# A minibinder against the tryptophan site of a TlpA family reductase

A tryptophan stood out at this site, on a loop just ahead of the Cys-Val-Pro-Cys motif of the target, a TlpA family protein disulfide reductase from a Nitrospirota bacterium. Facing it was a helical minibinder of 67 residues. All structures and binding outcomes here were computed, and none was checked by experiment.

Target sequence: MIKNLKAWLVIVIAITSCSGKKMEPPPLQEPKPAPQLSFSEASGGKISLSELKGRPVMVNFWATWCVPCRKEMPTLDRFLKDRKETGLEILLVNYKESKKIVDNFMEKKDFSFKVLMDESGEAANKFGVFGLPTTYFISRQGDIIYTHIGELTDEILYLRFKSILGAES

Starting binder: MSILEKYKERLRELAENGGSAEDYYELMEEFQEDIGYEDFEDDPELEEFLEEFYEEVMKAAREKRRR

The two are predicted to dock like this:
């Protein structure tokens, strides 16, 4: 009988499915307005969160030394590229590093994110960030409806982005 | 002593002395200037250090929140 390859693949898939706590994402939070902030883009220019009202937005706080932050970036980039038609913006807000550090880190990467600077840590403080990565899911109305602390997965992204679109079209 | 061993020792000293999250951020900034920014990926020893650093920063951040 087929007991070697196919049975092994089933076991590996089952182990992979059970390895994370991503099957039970935290519940949505009560909507609250995102802080009114403006950011300098690493590439030059500025963005304010108020200008993004009408679009679904994710604000992700990260640093180059944050291993799980770096691990999730390909997943976030793929998610963004697959959903450009929704108007989704993903803002990678760098926590307290210099532009030089951020530019060096991003130099070899082909990401579609808007990379923003929080050199003073003021944005992180106003959002209430205490761990990295932290991602705020913001509705088209500018309200934070979900906060994820830790590495994001495709499953969490799918479920919570769908919540952004369904809750406040 | 390699640059990485020097900073591993300094990280351990900060952890033993109860360093703040800000102390760790300053240490990392100094480390990045000394080692350069080109070696953050594909270096297992660097990745080990960064994981260790991340754990200590998060511990310090959690203790500040509890105070």
């Amino acid at each position: 009988m087929i007991k070697n390859l196919k049975a092994w693949l089933v076991i590996v898939i089952a182990i992979t499915s059970c390895s994370g706590k991503k099957m039970e994402p935290p519940p949505l939070q009560e909507p609250k307005p995102a802080p009114q902030l403006s950011f300098s883009e690493a590439s030059g220019g500025k963005i304010s969160l108020s200008e993004l009202k009408g679009r679904p937005v994710m604000v992700n706080f990260w640093a180059t030394w944050c291993v799980p932050c770096r691990k999730e970036m390909p997943t976030l980039d793929r998610f963004l590229k697959d959903r450009k038609e929704t108007g989704l913006e993903i803002l990678l807000v760098n926590y307290k590093e210099s532009k030089k550090i951020v530019d060096n880190f991003m130099e070899k990467k082909d990401f579609s994110f808007k990379v923003l600077m929080d050199e003073s840590g003021e944005a992180a403080n106003k959002f209430g960030v205490f761990g990295l990565p932290t991602t705020y899911f913001i509705s088209r109305q500018g309200d934070i409806i979900y906060t994820h602390i830790g590495e994001l997965t495709d499953e969490i992204l799918y479920l919570r982005f769908k919540s952004i679109l369904g809750a406040e079209s | 002593m390699s640059i990485l061993e020097k900073y591993k020792e300094r990280l351990r000293e900060l952890a033993e002395n109860g360093g703040s999250a800000e102390d760790y951020y300053e240490l990392m900034e100094e480390f990045q200037e000394d080692i350069g920014y080109e070696d953050f990926e594909d270096d297992p020893e660097l990745e080990e250090f960064l994981e260790e650093f991340y754990e200590e920063v998060m511990k310090a951040a959690r203790e500040k929140r509890r105070r």

In the starting model, that tryptophan, Trp65, was surrounded by Tyr25 and Met28 from the binder's second helix and Leu50, Phe53, Tyr54 and Val57 from its third. Binder Glu22 and Glu47 formed salt bridges with target Lys96 and Arg70, respectively. Each mutant was made from, and compared with, the best design up to that point, called the parent sequence.

## Q32V and Y54L

In the modelled complex, the mutant carrying Q32V and Y54L bound less favorably than the parent sequence. Binder Gln32, on helix 2, had hydrogen-bonded to target Thr64 and Glu97 and rested against Ile101. Binder Tyr54 had lain against target Trp65, Cys66, Pro68 and Leu132, with a hydrogen bond to the Leu132 backbone.

Neither aliphatic replacement could supply those hydrogen bonds, a plausible reason why the mutant could not be placed reliably on the target. The cost could not be divided between the substitutions, and both were dropped.

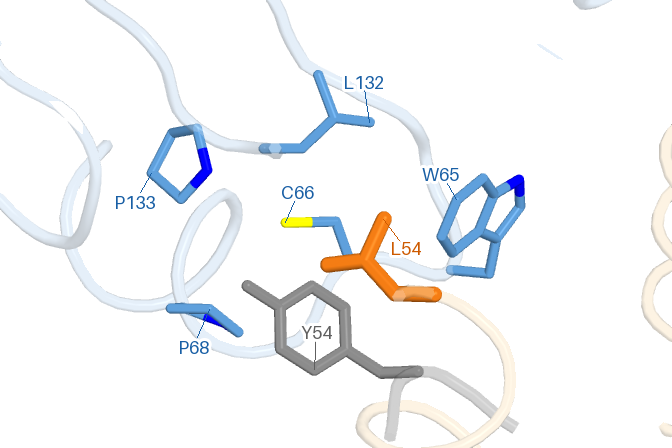
Y54L is shown with the old side chain in gray, the new one in orange, and target Trp65, Cys66, Pro68, Leu132 and Pro133 in blue. Here and below, any dashes link polar atoms that lie close in one sampled model; the description keeps to bonds found in a majority of the models.

## F40L

Against the target, F40L made for a binder predicted to be about as good as its parent. Phe40, in the binder loop between helices 2 and 3, had only grazed target Thr64 and Arg70, whereas leucine settled against Thr64. The aromatic ring seemed dispensable, but with nothing gained, the parent sequence stood.

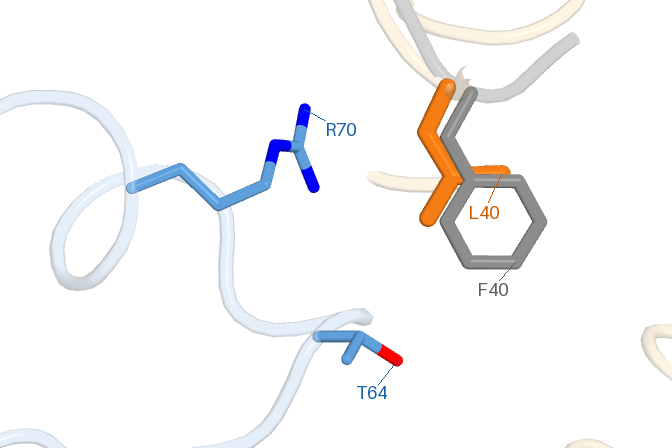
F40L is shown beside target Thr64 and Arg70.

## E47Q and E51W

Together, E47Q and E51W left predicted binding essentially unchanged. On binder helix 3, Gln47 traded the salt bridge to target Arg70 for a hydrogen bond, while Trp51 kept the glutamate's contact with target Val67 and also reached Pro68. Extra packing may have offset the lost charge pair, or neither change may have mattered much. Neither was kept.

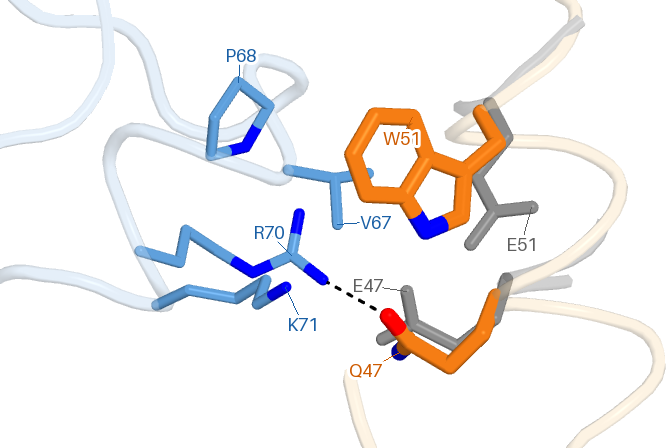
E47Q and E51W are shown with target Val67, Pro68, Arg70 and Lys71.

## R65A

Introduced into this binder, R65A was a neutral change for computed binding. Arg65, near the end of binder helix 3, had leaned on target Phe130, and alanine made no lasting contact. Arginine often pairs well with an aromatic ring, but this pairing apparently contributed little. The parent sequence was retained.

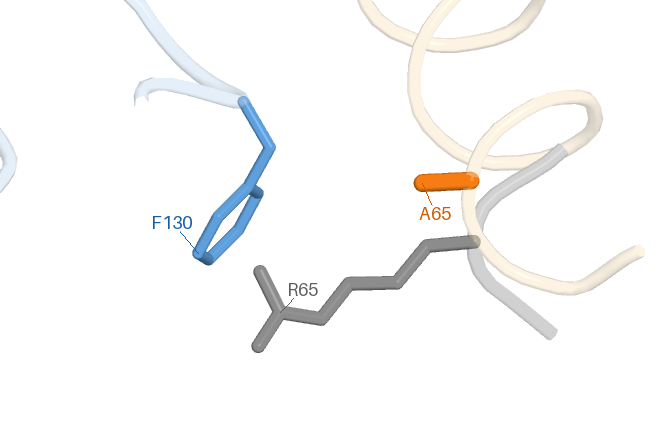
R65A is shown opposite target Phe130.

## Y54E and M58N

With Y54E and M58N on the binder, predicted binding went down relative to the parent sequence. The mutant had no dependable docking geometry, so its contacts could not be read. In the parent, binder Tyr54 had spanned the target's Trp65 and Leu132 loops, and Met58, a helical turn away, had touched target Gly131.

A carboxylate and a short amide probably suited this largely nonpolar surface poorly, and the pair was discarded. Both mutants lacking Tyr54 had fared worse, although neither changed it alone.

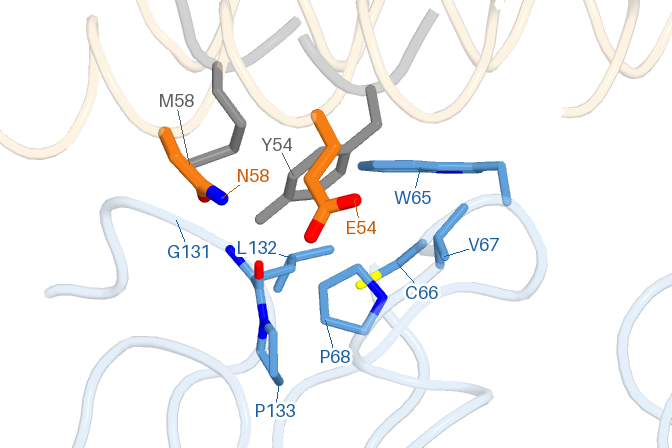
Y54E and M58N are shown with the target segments Trp65 to Pro68 and Gly131 to Pro133.

## R65T

In simulations of the complex, the R65T mutant was predicted to bind about as favorably as the parent sequence and was not adopted. Threonine preserved the contact with target Phe130. Since alanine had lost that contact with the same result, binder position 65 looked tolerant.

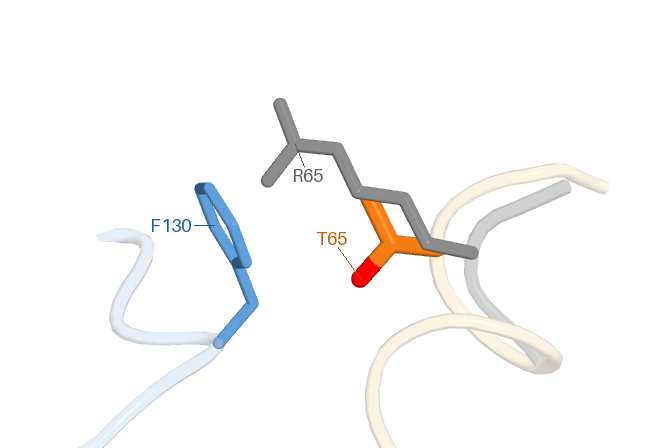
R65T is shown next to target Phe130.

## Y37F

Y37F made for a binder of much the same predicted strength. Tyr37, in the binder loop, had rested on Lys100, Ile101 and Asn104 of a target helix, while phenylalanine only brushed Thr64 and Asn104. The contacts did not explain why this looser fit cost nothing evident. Tyrosine stayed.

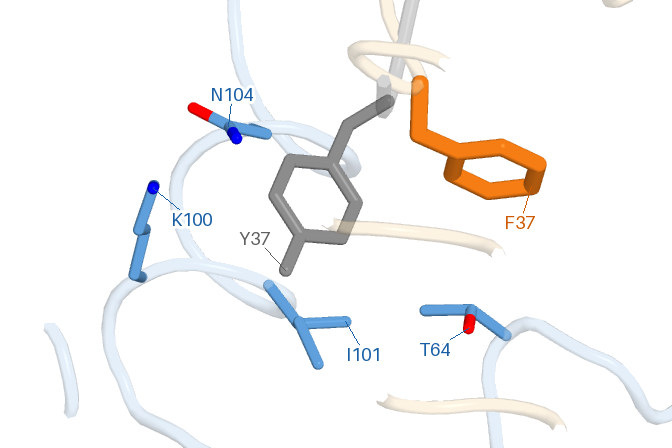
Y37F is shown among target Thr64, Lys100, Ile101 and Asn104.

## Y37L

Y37L left modelled binding to the target about where it had been. Leucine held on to target Asn104 but gave up Lys100 and Ile101. Taken with the phenylalanine mutant, this suggested that binder position 37 needed neither the hydroxyl nor the ring. The parent sequence again carried on.

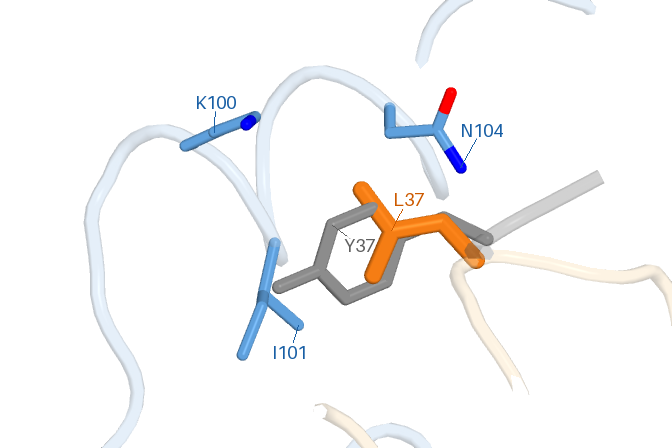
Y37L is shown against target Lys100, Ile101 and Asn104.

## E47W

Introduced into helix 3, E47W was an improvement for predicted binding. The binder lost its salt bridge from this position to target Arg70, but the indole lay against both that arginine and target Val67.

A broad aromatic face can cover a valine and the long side chain of an arginine at once, which may have been worth more than the ion pair. The earlier glutamine, tried alongside E51W, had offered only a hydrogen bond. E47W entered the parent sequence.

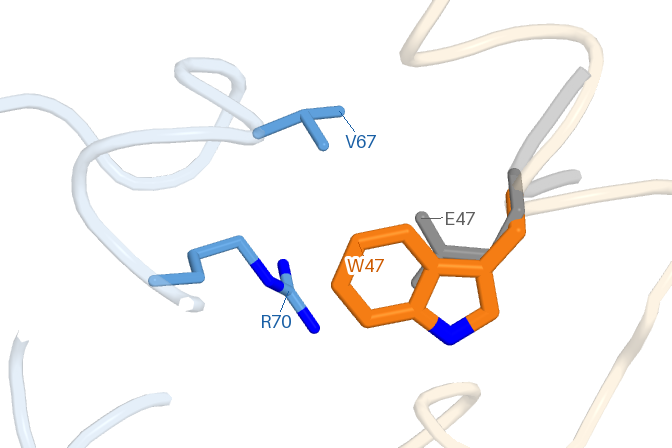
E47W is shown with target Val67 and Arg70.

## E29K and R65A

With E29K and R65A on the binder, computed binding fell below that of the new parent sequence. Binder Glu29, on helix 2, had lightly touched target Ser98 and Ile101. Lysine found no stable partner, and Ala65 lost target Phe130.

The earlier neutrality of R65A cast suspicion on E29K, perhaps because it added positive charge near target Lys100. That remained an inference, since E29K was never tried alone and the background had changed. Both were dropped.

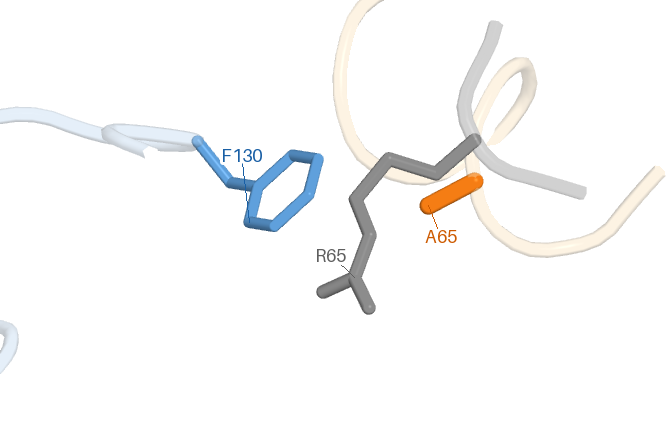
R65A is shown near target Phe130.

## E41D and E51K

In complex with the target, the mutant with E41D and E51K was predicted to bind more favorably than the parent sequence. Asp41, in the binder loop, kept the glutamate's salt bridges to target Arg70 and Lys109, and Lys51 on helix 3 still lay against target Val67.

The new contacts appeared elsewhere: binder Glu29 hydrogen-bonded to target Ser98 and packed against Ile101, and binder Leu50 reached target Val67. A shorter acid may have drawn the loop closer, or the charge reversal may have eased crowding of negative charge on the binder. Neither substitution could be credited alone, and both were carried forward.

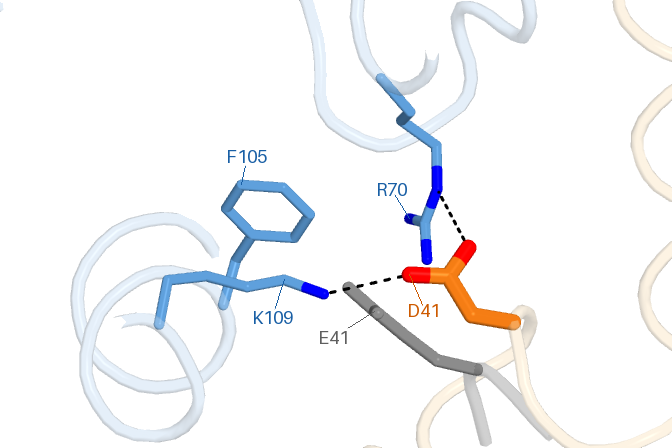
E41D is shown with target Arg70, Phe105 and Lys109.

## D41R

Against the target, D41R made for a far worse binder in the prediction. Binder Asp41 had paired with target Arg70 and Lys109, and arginine would have brought a bulky positive group to those same positive charges. No credible bound arrangement emerged, and the mutant was rejected. Since both glutamate and aspartate had formed the salt bridges, negative charge seemed to be what this position required.

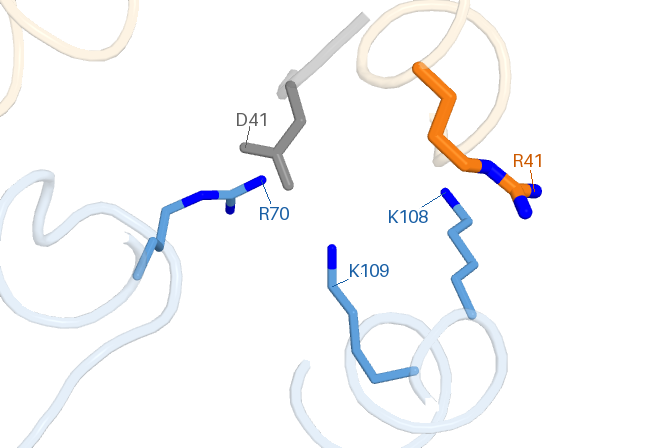
D41R, laid onto the parent's pose, is shown with target Arg70, Lys108 and Lys109.

## V57E

V57E greatly weakened predicted binding to the target. Val57, on binder helix 3, had formed part of the nonpolar wall around target Trp65, and the mutant could not be docked with any certainty. A carboxylate there would probably have had to shed water with no compensating charge on the indole. Valine was retained.

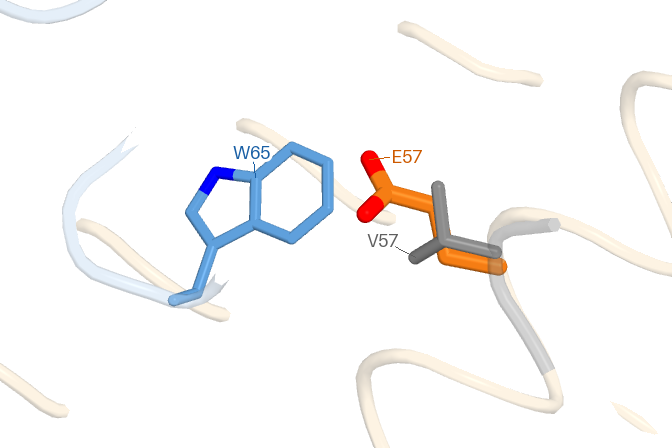
V57E, superimposed on the parent's pose, is shown beside target Trp65.

## D39F and L50V

Introduced together, D39F and L50V were a large setback for modelled binding. Asp39, in the binder loop, had formed salt bridges with target Arg70 and Lys109, and binder Leu50 had fitted against target Trp65, Val67 and Arg70.

Phenylalanine removed the charge, while valine offered less reach and is less comfortable in a helix. Either could have accounted for the absence of a trustworthy pose, and neither was kept.

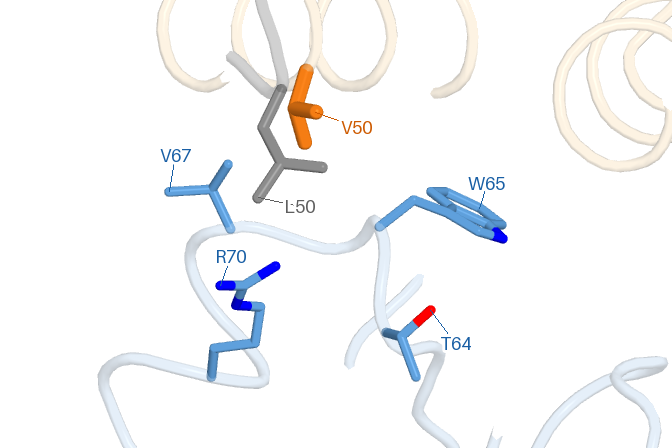
L50V is shown with target Thr64, Trp65, Val67 and Arg70.

## W47E and R65A

With W47E and R65A on the binder, predicted binding dropped far below that of the parent sequence. Binder Trp47 had by then covered target Val67, Arg70 and Lys71, whereas glutamate only restored the salt bridge to Arg70. The binder shifted, and its Ala65 lay against target Phe130. Binder Glu29 lost its hydrogen bond to target Ser98, Gln32 its packing against target Ile101, and Asp39 its salt bridge to target Arg70.

Given the earlier single substitutions, loss of the tryptophan was the likelier cause, suggesting that it helped to seat the wider interface. The parent sequence stood.

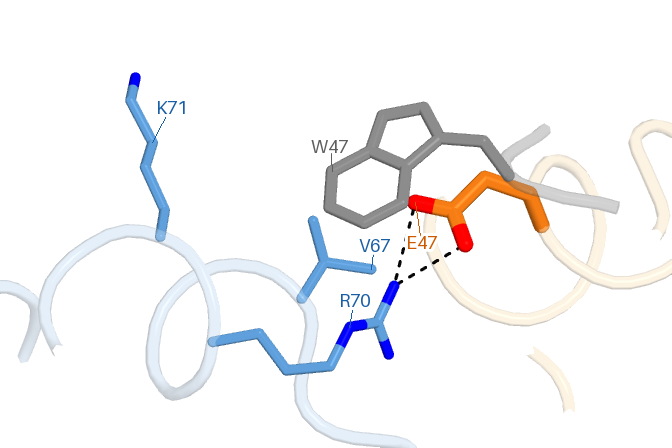
W47E is shown with target Val67, Arg70 and Lys71.

## Y7N and A61V

In the modelled complex, the mutant carrying Y7N and A61V was predicted to bind more favorably than the parent sequence. Position 7, on binder helix 1, made no persistent target contact as either residue. On helix 3, Val61 just reached target Phe130, where alanine had made no regular contact.

Meanwhile, binder Glu29 lost its hydrogen bond to target Ser98, and binder Trp47 its contact with target Lys71. The contacts therefore gave no clear explanation for the gain. Both substitutions were kept.

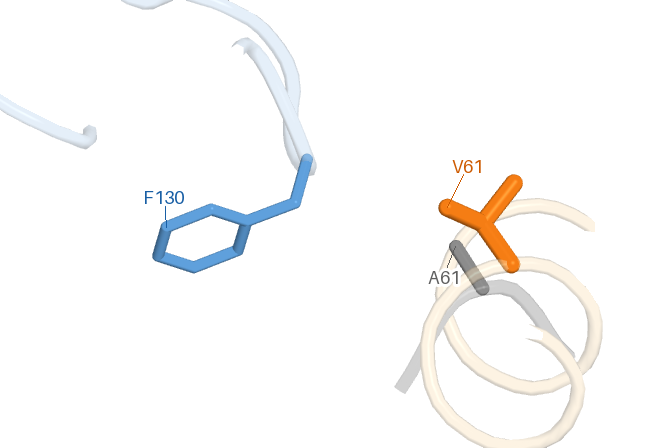
A61V is shown facing target Phe130.

## The final design and what the target wanted

That last mutant was the best design overall. It combined Y7N, E41D, E47W, E51K and A61V, had a confidently modelled interface, and was predicted to bind far better than the start.

Final binder: MSILEKNKERLRELAENGGSAEDYYELMEEFQEDIGYEDFDDDPELWEFLKEFYEEVMKAVREKRRR

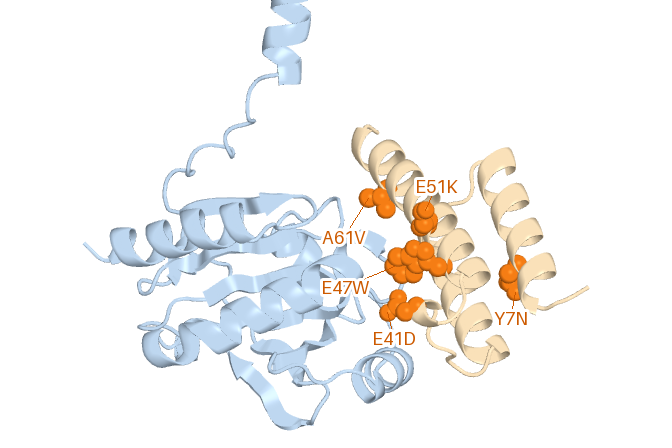
The whole final complex is shown with the target in pale blue, the binder in pale orange, and the side chains that differ from the start as orange spheres.

The predictions favored a nonpolar cradle for target Trp65, built from binder Tyr25, Met28, Leu50, Phe53, Tyr54, Val57 and Met58, with Tyr54 also hydrogen-bonding to the backbone of target Leu132. They strongly disfavored glutamate at position 57. The case for preserving Leu50, Tyr54 and Met58, and for Gln32 as a polar partner of target Thr64, rested on paired substitutions.

Around target Arg70, the predictions favored both packing and complementary charge: a binder tryptophan at 47 lying across target Val67 and Arg70, and loop acids at 41 and probably 39 pairing with target Arg70 and Lys109. Binder positions 37, 40 and 65 tolerated the single substitutions tried. The changes to avoid, on this computed evidence, were putting charge into the cradle, returning position 47 to glutamate, and setting a positive side chain against the target's basic patch.